# Binding a helix and a glycine-rich loop on a YcaO domain protein

Glycine has no side chain, and proline has no backbone NH. A surface rich in these residues poses a chemical problem, because a binder must make do with shallow packing and exposed backbone. The site considered here, on a YcaO domain-containing protein from Streptomycetaceae, combined such a loop with a helical face of mixed nonpolar and charged residues. All complexes were modeled, so every binding outcome is a prediction, not a measurement.

Target sequence: MTIDAYLGTIDRLRRREFPAVPGRSAMVESGPGFHIAGLRIGQELGDADPAEVAEAAEEFEAELTALATALSLRWGEPRTIDLAGPLERTARGLPVRPPLDTLCGYVPWMHGWRVPGRWIGVGVGQGGPGLPFQLLAAVGEAG

Starting minibinder, 78 residues: MDVEDRMNPEELELYRSLRRIVRRRGGRSSVREFVRLVAEFAGSARPLILLRYFWNLLLRGYSVEEALEAFREVVRDR

Folding the sequences together gives this model.
Amino acid sequence: MTIDAYLGTIDRLRRREFPAVPGRSAMVESGPGFHIAGLRIGQELGDADPAEVAEAAEEFEAELTALATALSLRWGEPRTIDLAGPLERTARGLPVRPPLDTLCGYVPWMHGWRVPGRWIGVGVGQGGPGLPFQLLAAVGEAG
Amino acid sequence: MDVEDRMNPEELELYRSLRRIVRRRGGRSSVREFVRLVAEFAGSARPLILLRYFWNLLLRGYSVEEALEAFREVVRDR
């Protein structure tokens, strides 16, 4: 998958209306006020040794950097969306606004931008030891 | 009570994976503390959320000891 393909997906999601109820298709989860797209899913890491895990992480981090650089050319410097706070809130049983309630379970932070009417985030997630890394994008209502 | 008897397959897989990491990087005393803390919520809270919290501390670069300290506080405050 190329950076151009990721940009195309993000652009379509940025323009797509948010559905009234949560739903999921192929690589996209959507609901009131959000879309989350899996841009790339890595290989299972189950029995991989630490060096193989580190190599996979570096590959996804490099792709994230390239994607963020391309987005910054059109939207300016990103801010960091740190998901530690939302994560701690969910752990304590406190409410967290979608899509952060979902994302904080597997994404530590994202690069974020504000665009007319919406925010865009991109990041790398991993749901647990041995699970694949994911490059993803999120779109939400401005606010 | 056996903590694993209170877990669904997804929770169990994550728990076992984390336990192995805690043993490898923190040793026997760390594993005992981890198992003890998990036992406090396995039957009454949403174990997956709390296991993901611990995973995310490790993902952010916490040592096992640092992660256990933060985990202990969240488990007690629930």
């Amino acid at each position: 998958m190329t950076i151009d393909a990721y940009l195309g997906t993000i652009d379509r999601l940025r323009r797509r209306e948010f559905p009234a109820v949560p739903g999921r298709s192929a690589m996209v989860e959507s609901g009131p006020g959000f879309h989350i797209a899996g841009l790339r899913i890595g290989q299972e890491l189950g029995d991989a040794d630490p060096a193989e895990v580190a190599e996979a992480a570096e590959e996804f981090e490099a792709e994230l950097t390239a994607l963020a650089t391309a987005l910054s050319l059109r939207w300016g410097e990103p801010r960091t969306i740190d998901l530690a706070g939302p994560l701690e809130r969910t752990a304590r049983g406190l409410p967290v606004r979608p899509p952060l309630d979902t994302l904080c379970g597997y994404v530590p932070w994202m690069h974020g931008w504000r665009v007319p009417g919406r925010w865009i985030g991109v990041g790398v997630g991993q749901g647990g030891p041995g699970l694949p890394f994911q490059l993803l994008a999120a779109v939400g209502e401005a606010g | 009570m056996d903590v694993e008897d209170r877990m669904n397959p997804e929770e169990l897989e994550l728990y076992r994976s984390l336990r192995r990491i805690v043993r490898r990087r923190g040793g026997r005393s760390s594993v005992r503390e981890f198992v003890r803390l998990v036992a406090e919520f396995a039957g009454s809270a949403r174990p997956l959320i709390l296991l993901r919290y611990f995973w995310n501390l490790l993902l952010r670069g916490y040592s096992v000891e640092e992660a256990l300290e933060a985990f202990r506080e969240v488990v007690r405050d629930r």

Initially, binder helix 1 lay against target P129 in the glycine-rich loop, helix 3 spanned that loop and the helical face around target L87 and A91, and helix 4 reached target R92. Each variant was made from the current lead and compared with it.

## Helices 3 and 4 across the site

L50M/D77E was computed to be unfavorable. Binder M50 rested on target A91 as leucine had, and E77 preserved the salt bridge to target R92. Both side chains were longer and more flexible, which may have carried a cost, but the unchanged contacts did not explain the result or show which change mattered.

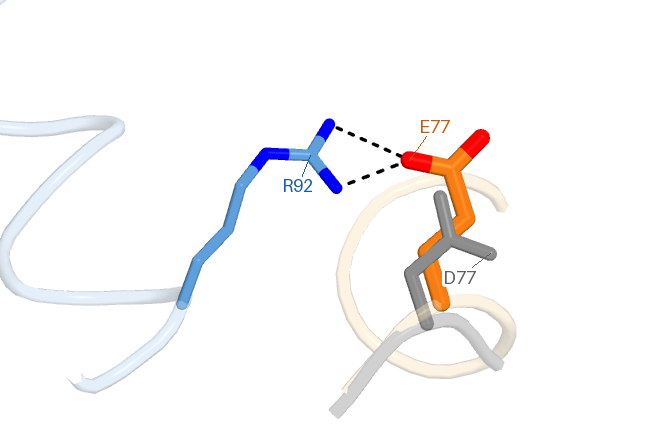
D77E beside target R92, with the old side chain in gray, the new one in orange and target residues in blue. Throughout, dashed lines are the polar contacts of just the one model drawn; the discussion ignores those that don't recur across predictions.

W55F made no appreciable computed difference. The tryptophan in binder helix 3 had covered target Q126, G128 and P129 and hydrogen-bonded to the Q126 backbone. Phenylalanine could not make that bond, but kept the packing and extended it to G127. Nearby binder residues lost contacts with target G105 and P108, while binder I49 gained L87. The starting design remained the lead.

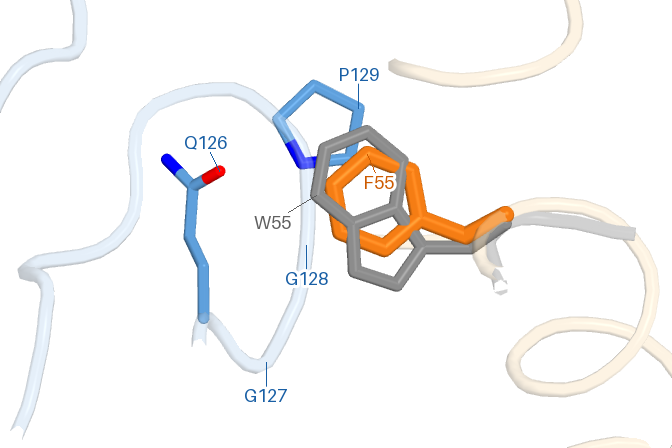
W55F with target Q126, G127, G128 and P129.

## Helix 1 and the neighboring side of helix 3

The pair I21Y/R52K was computed to be favorable and became the current lead. Y21, in binder helix 1, lay on target P129 as isoleucine had, and aromatic rings generally pack well against proline. In helix 3, R52 had only grazed target G105, whereas K52 packed against it and hydrogen-bonded to its backbone, a bond that binder N56 gave up. Binder S17 also gained a bond to the target P129 backbone, and E13 met target L131, though close to the like charge of E44. Neither change could be credited alone.

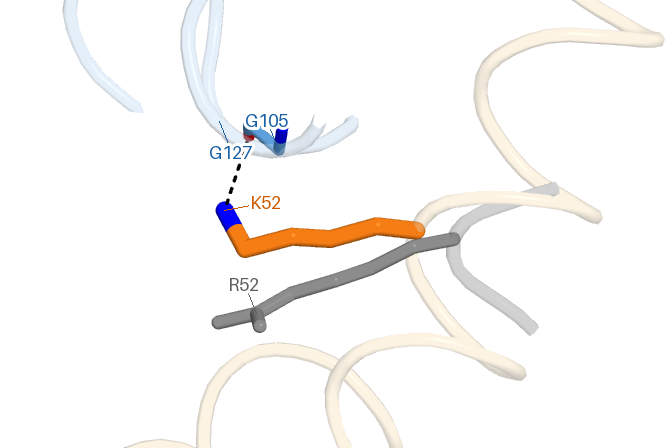
R52K with target G105 and G127.

For L18W/L59T, the computed effect was strongly unfavorable. Binder W18 still met target P129, while T59 lost leucine's marginal contact with Q126. Binder I49 replaced L50 against target A91, suggesting that the binder had shifted, perhaps to accommodate the bulky tryptophan.

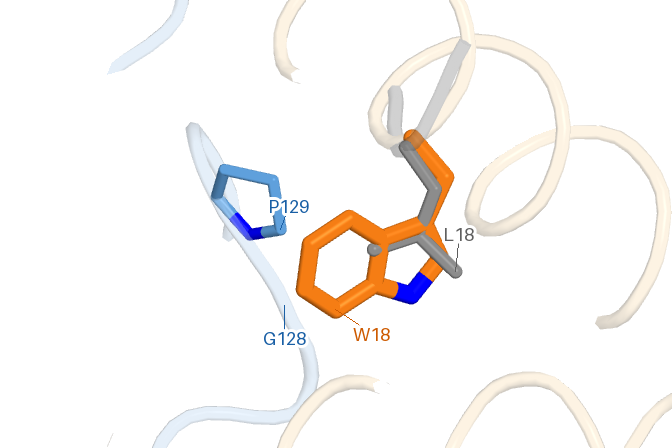
L18W with target G128 and P129.

## The middle of helix 3 and positions along helix 1

Y53N/N56V was also computed to be very unfavorable. Binder Y53 had spread over target L87, E88 and A91, with N56 also against L87. The variant could not be placed reliably on the target, so its contacts were unknown. Losing the broad tyrosine ring was a plausible cause, although valine, a poor helix former, could have contributed.

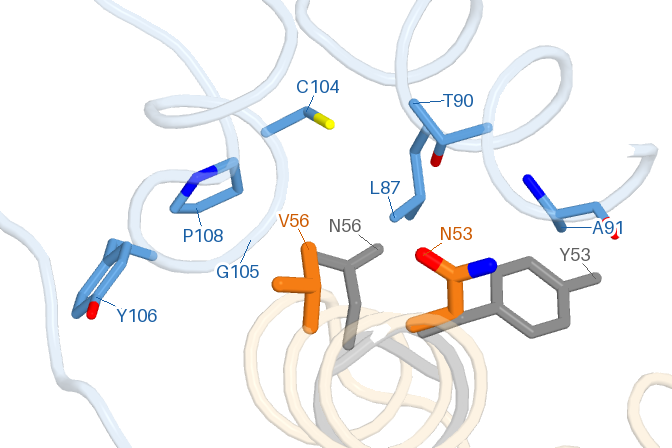
Y53N/N56V with target residues including L87, T90, A91 and G105.

On its own, L18Y proved strongly unfavorable in the computation. Binder leucine had touched target P129, and tyrosine added packing on G128 and a hydrogen bond to the G127 backbone. However, binder S17 lost its bond to the P129 backbone, and E13 left target L131. Together with the tryptophan variant, this suggested that a large ring at position 18 disturbed the seating of helix 1, even while making contacts of its own.

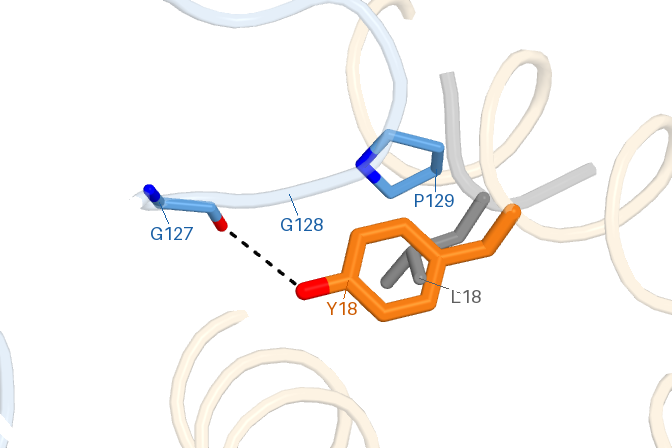
L18Y with target G127, G128 and P129.

K52A/Y53T was computed to be highly unfavorable, and its position on the target was uncertain. Alanine lacked the amine with which binder K52 had bonded to the target G105 backbone, and threonine was too small to reproduce the coverage of L87, E88 and A91. Either loss could have mattered.

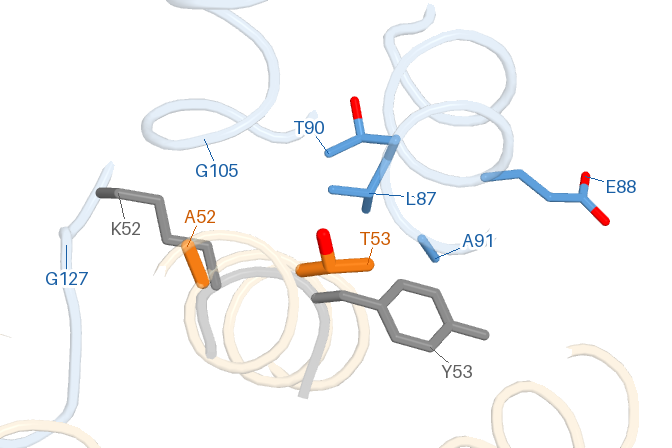
K52A/Y53T with target L87, E88, T90, A91, G105 and G127.

With R24I, computed binding stayed about the same. Neither side chain at this helix 1 position engaged the target consistently, which probably explained why the charge was dispensable. The change was not retained.

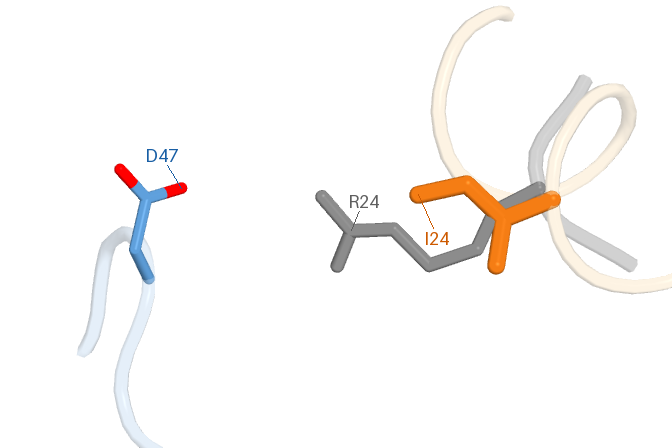
R24I with target D47.

W55L/L59H came out as unfavorable in the computation. Binder L55 kept target G128 and P129 but lost both the packing on Q126 and the bond to its backbone. H59 only brushed Q126, as leucine had. Reduced coverage of the loop was a reasonable explanation, though the two changes were not separated.

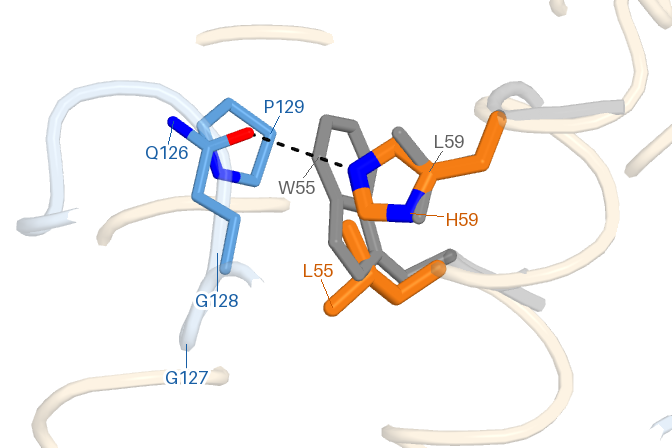
W55L/L59H with target Q126, G127, G128 and P129.

A strongly unfavorable result was computed for Y53K. The lysine retained target L87, reached T90 and hydrogen-bonded to the D101 backbone, but abandoned E88 and A91. Binder I49 and L50 also lost their packing on the target helix. A new polar bond apparently could not compensate for disrupting this largely nonpolar cluster.

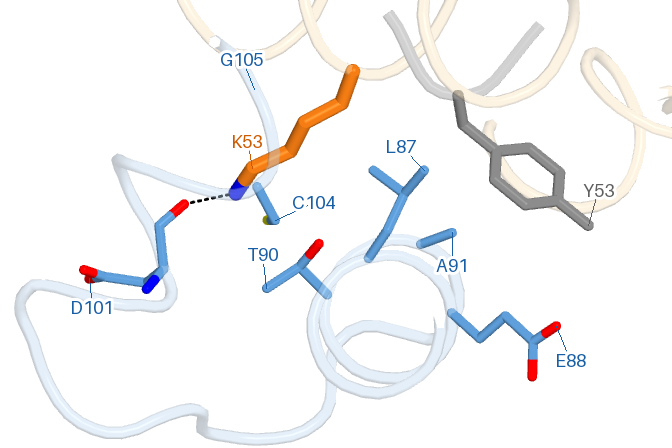
Y53K with target residues including L87, E88, T90, A91 and D101.

Y53R, too, was computed to be very unfavorable, and no dependable binding arrangement emerged. Arginine has a flat end group and could in principle have paired with target E88, but it is charged and flexible. These single changes supported the inference that tyrosine's rigid ring mattered on the target's helical face.

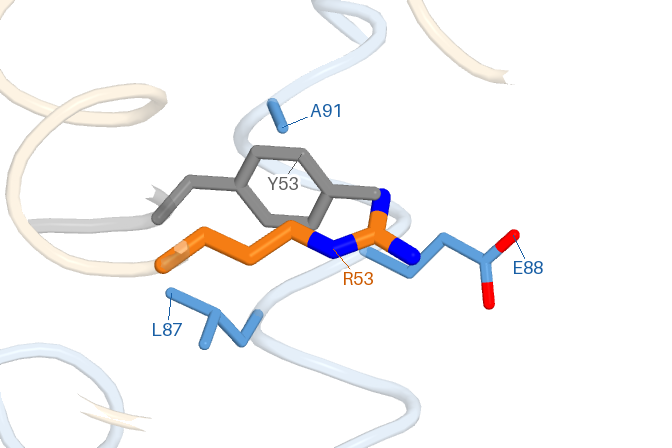
Y53R with target L87, E88 and A91.

## Around the glycine-rich loop

L14H was computed to be favorable and joined I21Y/R52K in the current lead. Leucine in binder helix 1 had merely skimmed target G127, G128 and P129, whereas histidine packed against G127 and L131. Its compact, polar ring may have suited a surface that mixed exposed backbone with a nonpolar side chain. Binder W55 also gained G127, and R46, in a binder loop, bonded to the target D101 backbone.

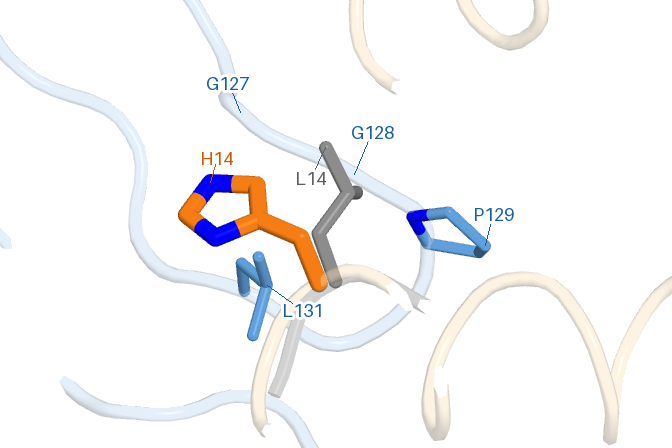
L14H with target G127, G128, P129 and L131.

The computed effect of W55Y was strongly unfavorable. Tyrosine kept target Q126, G128 and P129 but lost G127, and its hydrogen bond went to the Q126 side chain instead of the backbone. Binder H14 gained a bond to the target G127 backbone, and R78 met R92. The hydroxyl may have fitted poorly against the loop, but these modest differences did not account for so large a penalty.

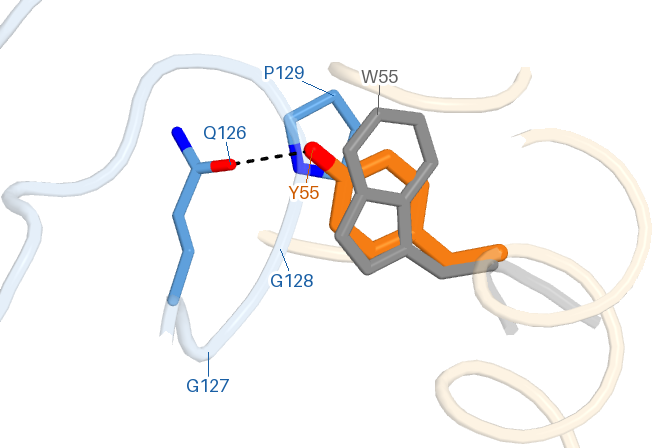
W55Y with target Q126, G127, G128 and P129.

## Helix 4 and the two sides of helix 3

D77S gave a favorable computed result and was carried forward. The aspartate in binder helix 4 had formed a salt bridge with target R92. Serine hydrogen-bonded to R92 instead, while binder E73 took over the salt bridge and R78 packed against the same arginine. The small, neutral side chain may have let its neighbors gather around R92, an arrangement not seen with either acid at position 77.

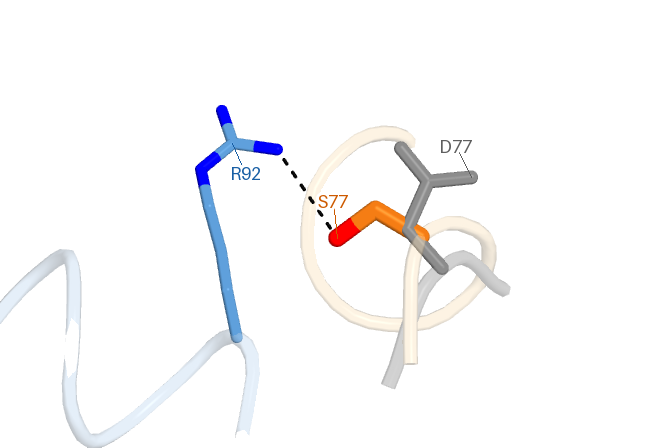
D77S with target R92.

Tried in this new lead, W55F was computed to be unfavorable. Phenylalanine covered target Q126 through P129 just as tryptophan did, but lacked the bond to the Q126 backbone, and binder R46 lost a salt bridge with target D101. The same change had been neutral in the starting design, where it added contact with G127. Here tryptophan already reached G127, so phenylalanine perhaps had nothing to offer in exchange.

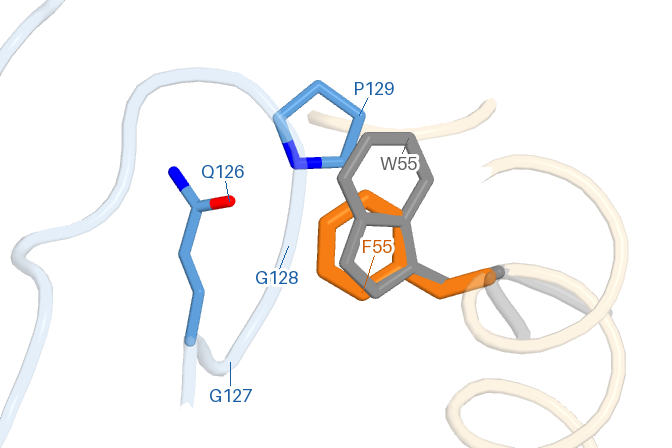
W55F with target Q126, G127, G128 and P129.

E69D left computed binding essentially unchanged and was not adopted. It shortened a side chain in binder helix 4 while keeping its charge, and neither acid had a persistent partner on the target.

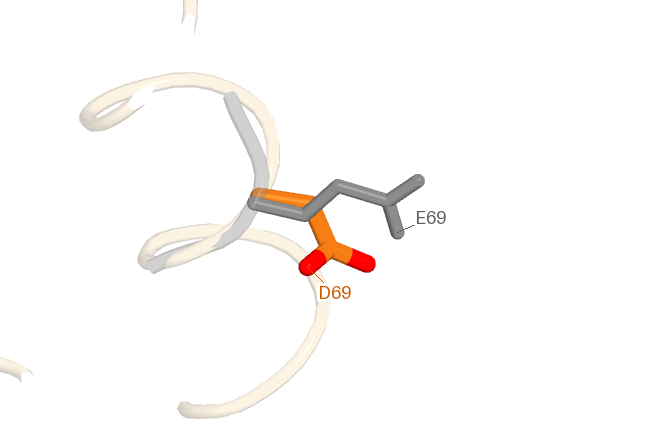
E69D, with no target residue close enough to be drawn.

I49A was computed to be strongly unfavorable. Isoleucine in binder helix 3 had packed against target L87 and T90, but alanine reached only T90. Binder R46 lost both its salt bridge and its backbone bond with target D101. New polar contacts, from binder H14 to target G127 and binder R60 to target D82, did not compensate. The branched side chain probably filled space beside L87 and helped position the neighboring binder loop.

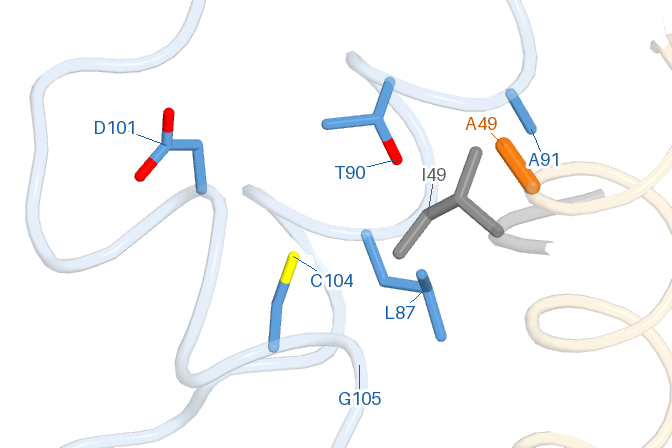
I49A with target residues including L87, T90, A91 and D101.

## What the target wants from a binder

The best design overall carried L14H/I21Y/R52K/D77S. It was computed to be far more favorable than the start, and its interface was modeled with confidence.

Final sequence: MDVEDRMNPEELEHYRSLRRYVRRRGGRSSVREFVRLVAEFAGSARPLILLKYFWNLLLRGYSVEEALEAFREVVRSR

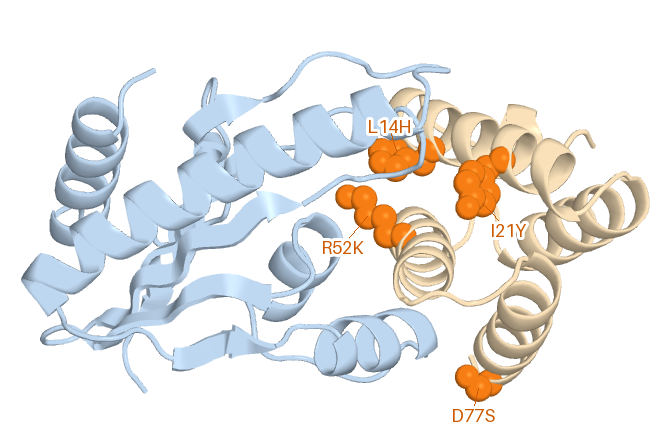
The whole final complex, with the target in pale blue, the binder in pale orange and side chains that differ from the start as orange spheres.

On the target's helical face, the predictions favored substantial nonpolar packing, with binder Y53 across L87, E88 and A91 and binder I49 against L87 and T90. Positive charges at position 53 and alanine at 49 were the clearest things to avoid.

Along the target's glycine-rich loop, they favored binder W55, which combined a broad ring with a backbone hydrogen bond, plus a compact histidine at 14 and leucine rather than a large aromatic at 18. Tyrosine was a poor substitute at 55, and phenylalanine was tolerated only in the starting design. Binder Y21 on target P129 and K52 at the G105 backbone were supported only as a pair.

Around target R92, the predictions favored a small polar residue at binder position 77, with E73 supplying the negative charge. Binder positions 24 and 69 were indifferent to the changes tried. Across the site, a new hydrogen bond was not enough to improve predicted binding when it came at the expense of existing packing.